# Fitting a minibinder to CtsR

How does a small protein grip a surface that mixes greasy side chains with acids and bases? It must cover the nonpolar groups without stranding charges away from water or a partner. That is the problem posed by CtsR, a transcriptional regulator from Bacillota, to this 65-residue helical minibinder. All structures and binding effects here are model predictions, not experimental findings.

Target: MTSKNTSDSIEEYIKKILAQSGFAEIKRSVLADNFSVVPSQINYVIKTRFTESRGYAVESKRGGGGYIRIAKIRFSDQHQMLNDLEATIGEQISEQVFTDIIQLLFDEKIISEREGNIILASSGDDVLGEESSRIRARMLRKILQRLDRKGYHL

Starting binder: LISLAFFAGGSIASLLRFYTQLRRELNNLLDENPDSDSEEVQEEVEELERLMAEAMERMREIAAQ

The predicted pose of the binder on its target:
């Protein structure tokens, strides 16, 4: 079960197509042949890597030779998206919800992987202590405001 | 397009995507109907605004957990 595996390669291939056109329509058998895997491995990658929460709409057509259709649903206005997201934040936020929001920012290419990892490493309960949920809410609000303002040009 | 299943999925990311799509639909509807005195248009605006408010409320509930 080694790490830099065929599933990662399949994911990268599909993401490359999506980056060029926003849409991928591919026969399952073609993917399976290209990567020398069984069709069920393709189904597994689609189910686990191209989820709705990560902004993918997936349709798998039966009877049509096993086509898979994937679209990336993108935010068209980053300023509006950041404002709407800030509006969801109250006085406290859990480590898990904070992580999910940072993942969203990364998925939308608003922050880099390194930036996301650094933020997450410094915001856990084990770092922030007893007031962690309140501190995390203030942290996230400041991060979103910085990404949205004059620093938006980062 | 994002389906109602994404709305029922209950994540902030999924709900925010749905909310943003509703905003686009609302803006398109208003741009296509600048008079806005049509009862049919007003009913569609009210329905879209209701769905947006529900999505925002749900996102706030999730964020508070």
């Amino acid at each position: 079960m080694t790490s830099k595996n065929t599933s990662d390669s399949i994911e990268e291939y599909i993401k490359k197509i999506l980056a060029q056109s926003g849409f991928a329509e591919i026969k399952r058998s073609v993917l399976a042949d290209n990567f020398s895997v069984v069709p069920s491995q393709i189904n597994y990658v689609i189910k686990t890597r191209f989820t709705e929460s990560r902004g993918y709409a997936v349709e798998s057509k039966r009877g049509g030779g096993g086509y898979i259709r994937i679209a990336k649903i993108r935010f068209s206005d980053q300023h509006q998206m950041l404002n709407d997201l800030e509006a969801t934040i109250g006085e406290q936020i859990s480590e898990q919800v904070f992580t999910d929001i940072i993942q969203l920012l990364f998925d939308e290419k608003i922050i880099s992987e390194r930036e996301g990892n650094i933020i997450l490493a410094s915001s856990g309960d084990d770092v922030l202590g007893e007031e962690s949920s309140r501190i995390r809410a203030r942290m996230l609000r400041k991060i979103l405001q910085r990404l949205d303002r004059k620093g938006y040009h980062l | 397009l994002i389906s109602l299943a994404f709305f029922a999925g209950g994540s902030i990311a999924s709900l925010l995507r749905f909310y943003t799509q509703l905003r686009r639909e609302l803006n398109n509807l208003l741009d296509e109907n600048p008079d806005s005195d049509s009862e049919e248009v007003q009913e569609e605006v009210e329905e879209l605004e209701r769905l947006m408010a529900e999505a925002m409320e749900r996102m706030r509930e999730i964020a508070a957990q």

Each candidate mutates the incumbent, the best design so far, and is compared with it.

## F6N/L16W/M56S

Does F6N/L16W/M56S strengthen, weaken or preserve binding?

Result: Weakens it greatly, by this estimate. The binder's Leu16 lies against target Phe75, Met81, Asp84 and Leu85; tryptophan keeps only Leu85 and adds Leu104 as the binder shifts. Asn6 loses phenylalanine's contact with target Ala57, and Ser56 only grazes target Thr88. Lost nonpolar packing is a plausible cost.

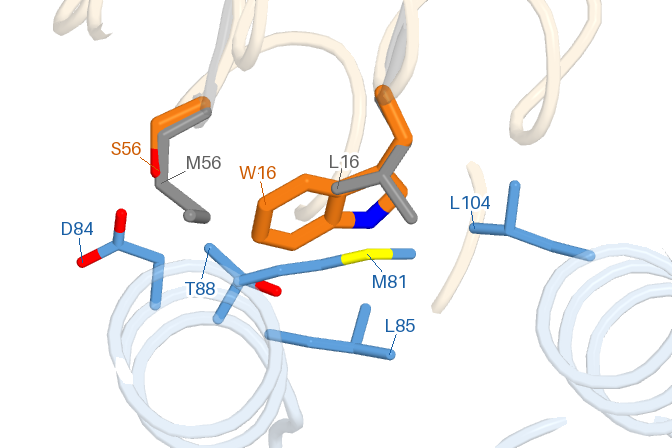
L16W and M56S near target Met81, Asp84, Leu85, Thr88 and Leu104, with old side chains gray (overlaid on the new pose), new ones orange and target residues blue. The close-ups each come from a single predicted structure, whose polar contacts are dashed; the text goes by what most predictions agree on, which may be fewer bonds.

## Y19R/I62V

Does Y19R/I62V leave binding better or worse?

Result: Better, the model predicts, and both mutations carry forward. On the binder's second helix, Arg19 keeps tyrosine's packing against target Asp84 and adds a salt bridge. Val62, like isoleucine, just brushes target Val97. The binder moves off target Phe75, while its Arg24 pairs with target Asp77 and its Glu49 with target Arg54. Better charge matching may explain the gain.

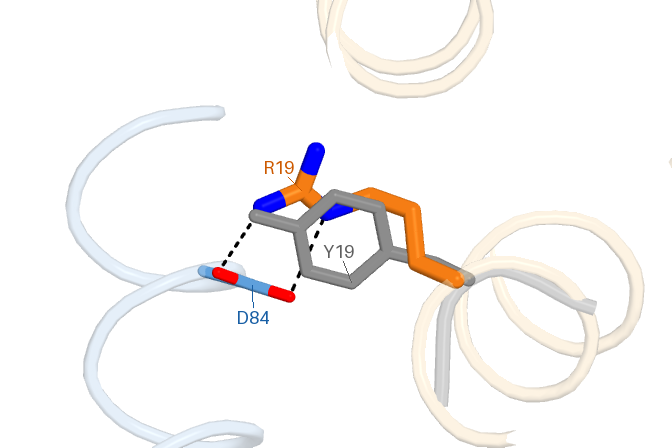
Y19R beside target Asp84, with the old binder overlaid on the new pose.

## L16F/R24M/M59S

Does L16F/R24M/M59S help or harm binding?

Result: Harms it badly, in the prediction. The binder's Phe16 touches the same residues as leucine, and Ser59 grazes target Thr88 as methionine does. Uncharged Met24, however, cannot pair with target Asp77, and the shifted binder also loses Glu49's bridge to target Arg54.

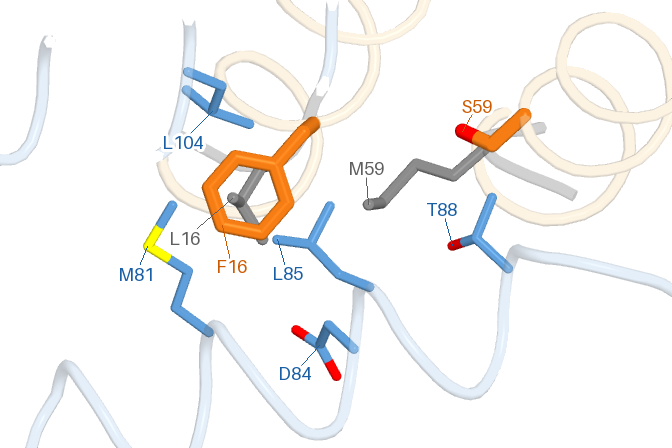
L16F and M59S with target Met81, Asp84, Leu85, Thr88 and Leu104.

## A13S/R24I

Does A13S/R24I leave binding intact?

Result: No, predicted binding is severely impaired. The binder's Ala13 rests on target Leu104, which polar serine hardly reaches, and Ile24 gives up the salt bridge to target Asp77. Either loss could be responsible.

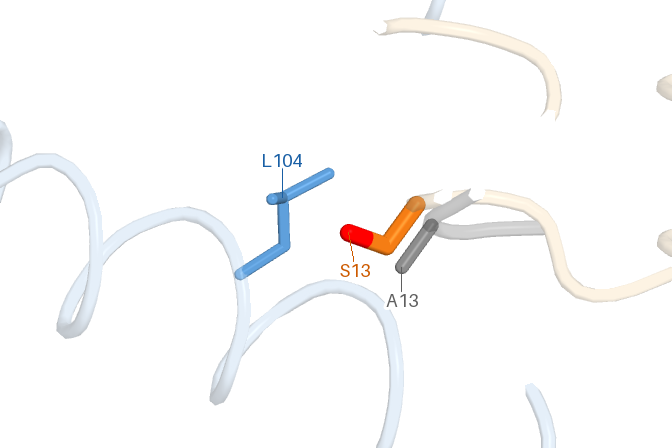
A13S beside target Leu104.

## R24K/M56R/R60T

Will R24K/M56R/R60T let the binder engage the target more strongly?

Result: No, much less strongly, as modelled. Lys24 keeps the positive charge but not the bridge to target Asp77, perhaps lacking arginine's reach. On the third helix, Arg56 loosens methionine's packing on target Asp84 and Ala87. Short Thr60 loses the hydrogen bond to Ala87's backbone and only skims target Thr88.

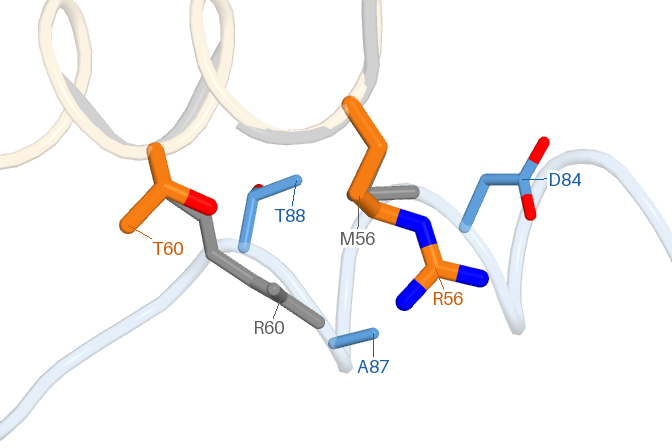
M56R and R60T near target Asp84, Ala87 and Thr88, with the old binder overlaid on the new pose.

## L16A/R23I/R60Y

What is the best estimate of how L16A/R23I/R60Y affects binding?

Result: A large predicted weakening. The binder's Ala16 scarcely reaches target Met81, Leu85 and Leu104, probably leaving a gap. Ile23 packs against target Phe75 and Gln80 but forfeits arginine's bridge to target Asp84. Tyr60 stays on target Thr88 without the backbone hydrogen bond.

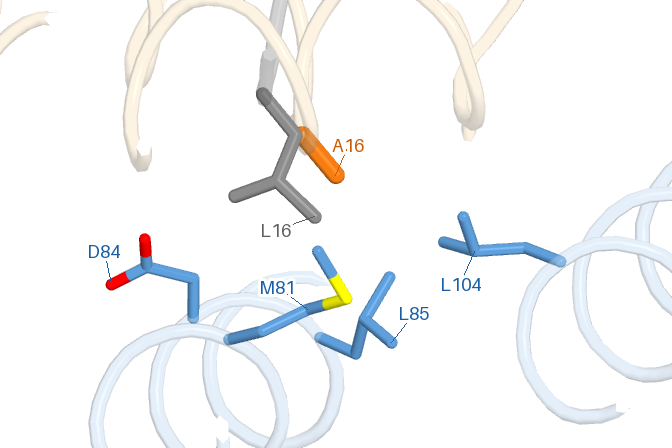
L16A among target Met81, Asp84, Leu85 and Leu104.

## L16R/N27E/A63L

Is binding better or worse with L16R/N27E/A63L?

Result: Far worse, by prediction. The model cannot place this binder reliably, so there are no new contacts to read. Arg16 would bring charge into a largely greasy patch, a likely penalty, though Glu27 and Leu63, which replace residues only lightly touching the target, may contribute.

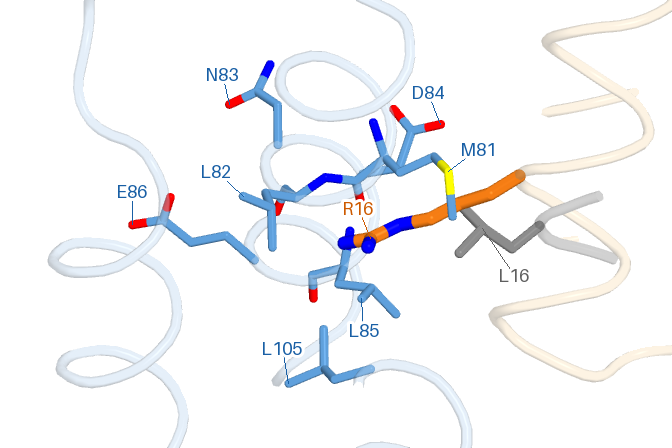
L16R overlaid on the earlier design's pose, near target Met81, Asp84 and Leu85.

## R19V/E49Y/M56D

Is R19V/E49Y/M56D a help or a harm?

Result: A major harm to predicted binding. None of the new side chains holds a steady contact. Val19 and Tyr49 surrender salt bridges to target Asp84 and Arg54, while Asp56 replaces a methionine that lies on Asp84 and may be repelled by it. The binder shifts, losing Arg24's bridge too.

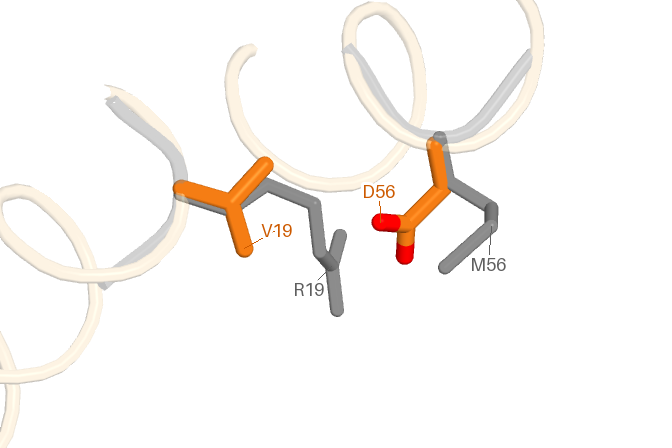
M56D and R19V, with the old binder overlaid on the new pose and no target residue close enough to draw.

## L16M/R24W/E49K

Does binding survive L16M/R24W/E49K intact?

Result: No, the model expects a steep drop. The binder's Met16 keeps leucine's partners, so suspicion falls on the others. Trp24 abandons target Asp77, and Lys49 reverses the charge that pairs with target Arg54.

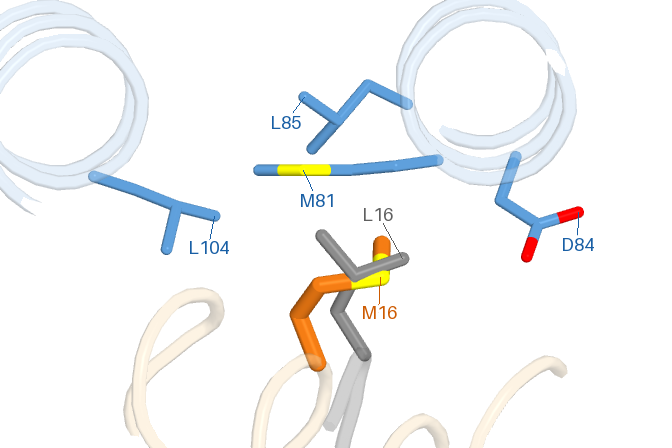
L16M among target Met81, Asp84, Leu85 and Leu104.

## D31T/M59I

Will D31T/M59I give a stronger hold on the target?

Result: No, a far weaker one is predicted. Ile59 packs more closely on target Thr88 than methionine does, but neutral Thr31 loses aspartate's salt bridge to target Arg74, and the binder's Leu16 slips off target Leu104. The added packing apparently cannot compensate.

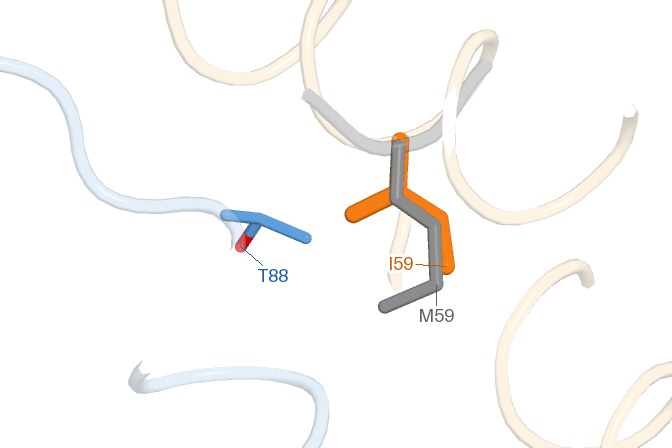
M59I beside target Thr88.

## T20V/Q42E

Does T20V/Q42E strengthen, weaken or preserve binding?

Result: Preserves it, by this estimate, and the incumbent stays. Val20 settles onto target Asp77 and Met81, which threonine only brushes, and Glu42 forms a new bridge to target Arg54. The binder's Arg23 meanwhile loses target Gln80 and Asp84, so gains and losses may cancel.

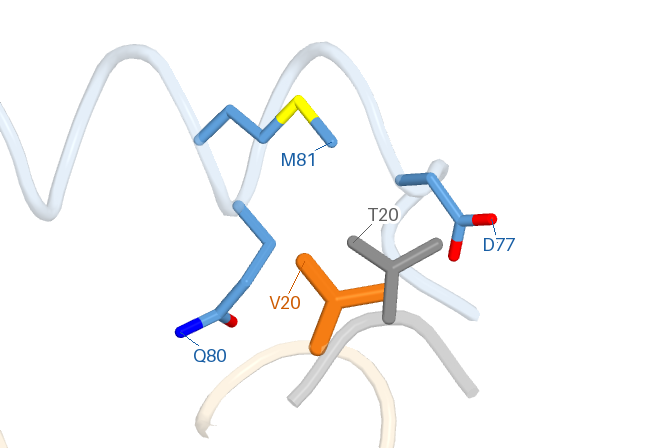
T20V near target Asp77, Gln80 and Met81.

## N27Y/D37N/M56L

Does N27Y/D37N/M56L make for better or worse binding than the incumbent's?

Result: Better, as computed, and this becomes the incumbent. Where the binder's Asn27 only grazes target Arg74, tyrosine spreads across target Arg54, Gly55 and Arg74; aromatic rings suit arginine's flat face. The binder's Val45 and Glu49 also pack on Arg54. In the loop, Asn37 sheds a negative charge near target Asp8, while Leu56 retains target Ala87. The broader contact may drive the gain, though no mutation is tested alone.

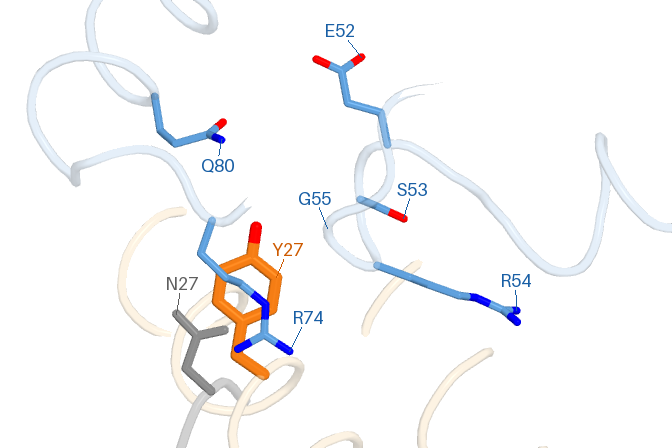
N27Y with target Ser53, Arg54, Gly55 and Arg74.

## N37Q/V45E/E49W

Does N37Q/V45E/E49W help or harm the binder's hold?

Result: Harms it, the model predicts. Trp49 still touches target Arg54 but lacks glutamate's salt bridge and hydrogen bonds to target Thr51 and Ser53. Glu45 loses valine's packing on Arg54 without pairing with it, and the binder's Tyr27 and Leu30 leave Arg54 too. Gln37 merely brushes target Glu12.

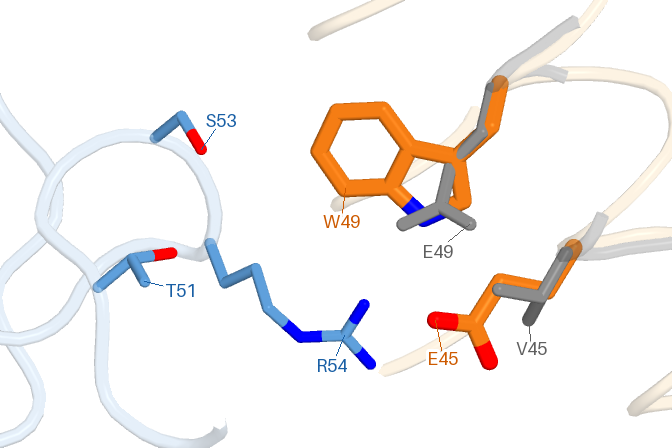
E49W and V45E near target Thr51, Ser53 and Arg54.

## L16I/L26I/S36F

Does L16I/L26I/S36F leave binding intact?

Result: No, predicted binding suffers heavily, and no dependable pose emerges to explain why. The binder's Leu16 and Leu26, the latter resting on target Ser53, give way to isoleucines, whose branching near the backbone may fit this helix poorly. Phe36 replaces a loop serine with no steady target contact.

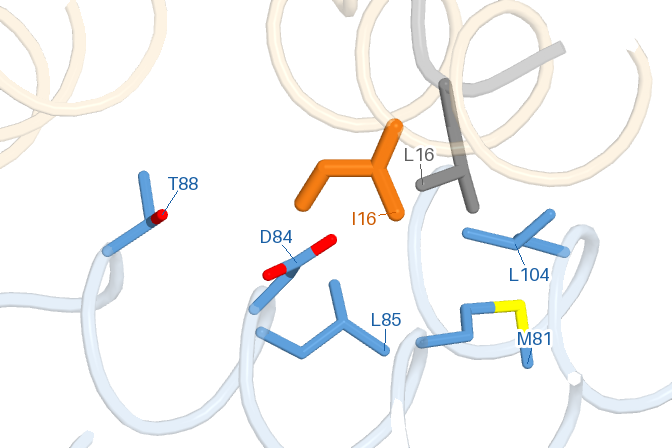
L16I with target Met81, Asp84, Leu85, Thr88 and Leu104.

## L4K/Q42E/R60K

Will L4K/Q42E/R60K let the binder engage more strongly?

Result: Yes, more strongly, as modelled, and these mutations are kept. Glu42 again bridges to target Arg54. Lys60 stays on target Thr88 without arginine's backbone hydrogen bond, and Lys4, like leucine, makes no steady contact. The binder's Thr20 gains target Met81, and its Asp35 backbone bonds to target Lys15. Since Q42E also appears in a candidate that only ties, its bridge may not be the whole explanation.

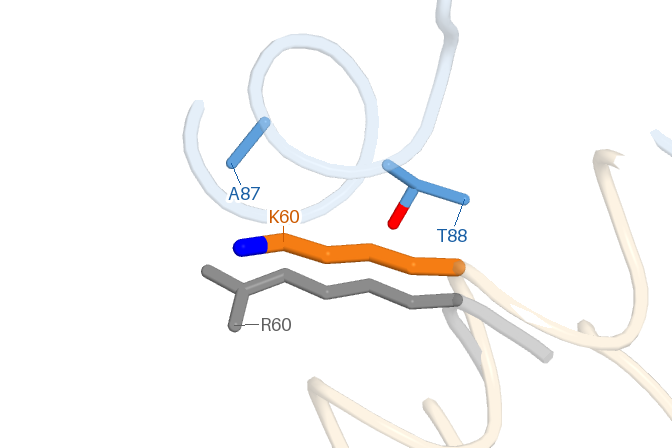
R60K beside target Ala87 and Thr88.

## N37W/E49I

Is N37W/E49I likely to strengthen, weaken or preserve binding?

Result: Weaken it sharply, by this estimate. Trp37 loses asparagine's hydrogen bond to target Lys15, and Ile49 cannot replace glutamate's polar links to target Thr51, Ser53 and Arg54. The binder shifts, and its Tyr27 and Leu30 lose Arg54, suggesting that these contacts support one another.

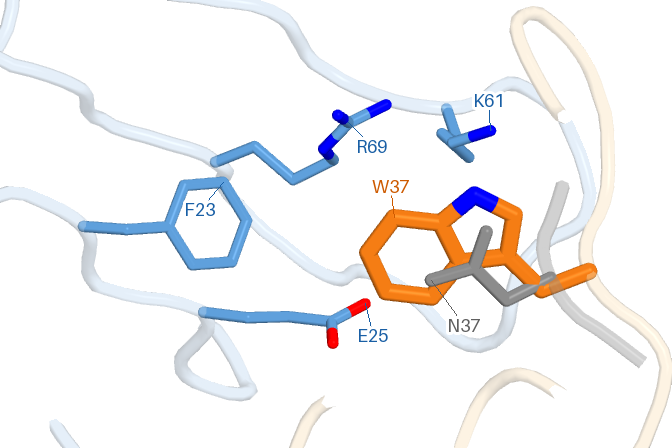
N37W near target Phe23, Glu25, Lys61 and Arg69, with the old binder overlaid on the new pose.

## Y27Q/E39P

Does Y27Q/E39P leave binding better or worse?

Result: Worse, in the prediction. The binder's Gln27 keeps target Arg74 but loses the ring's contacts with target Arg54 and Gly55. New contacts, including Pro39 on target Thr2, apparently do not make up the difference.

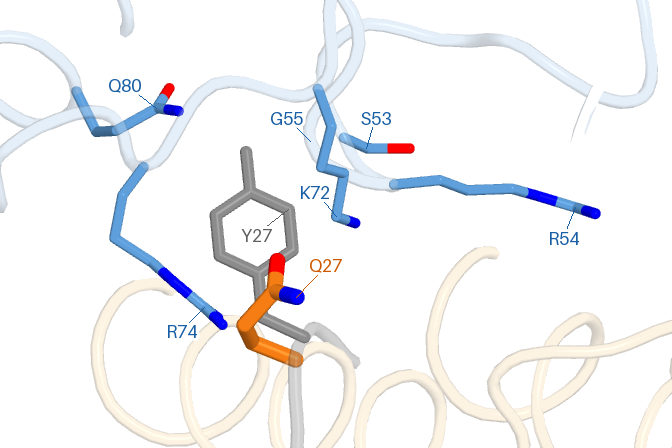
Y27Q with target Arg54, Gly55 and Arg74.

## What does this target want?

The best design overall combines Y19R/I62V, N27Y/D37N/M56L and L4K/Q42E/R60K. It is predicted to bind far better than the start, with a confidently modelled interface.

Final binder: LISKAFFAGGSIASLLRFRTQLRRELYNLLDENPDSNSEEVEEEVEELERLMAEALERMKEVAAQ

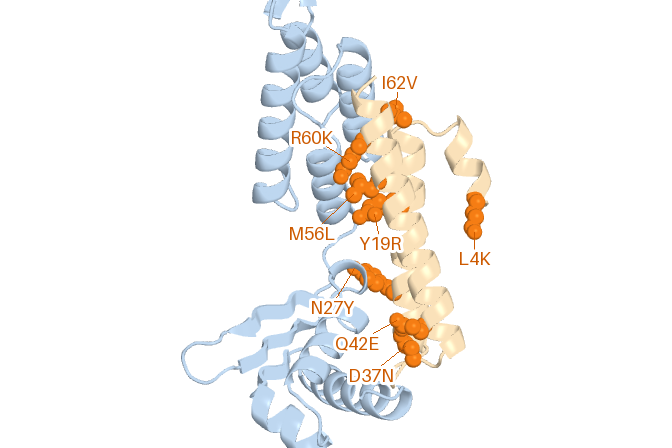
The final complex, with the target pale blue, the binder pale orange and side chains that differ from the start as orange spheres.

Because mutations come in groups, each position's role is an inference. The predictions favor a nonpolar center on the binder's second helix: Ala13 against target Leu104, and Leu16 against target Met81, Leu85 and Leu104. Every candidate replacing that leucine fares far worse.

Around it, they favor matched charges: binder Arg19 and Arg23 for target Asp84, Arg24 for target Asp77, Arg17 for target Glu108, and Asp31 for target Lys72 and Arg74. Target Arg54 is best served by packing from binder Tyr27, Leu30 and Val45 together with the acids Glu42 and Glu49. At the edges, binder Asn37 offers target Lys15 a hydrogen bond, and Lys60 lies along target Thr88.

The predictions disfavor replacing binder Arg24, even with lysine, removing the acid at binder position 31 or 49, and making position 56 polar or charged. Trading a salt bridge for nonpolar bulk repeatedly accompanies weaker predicted binding.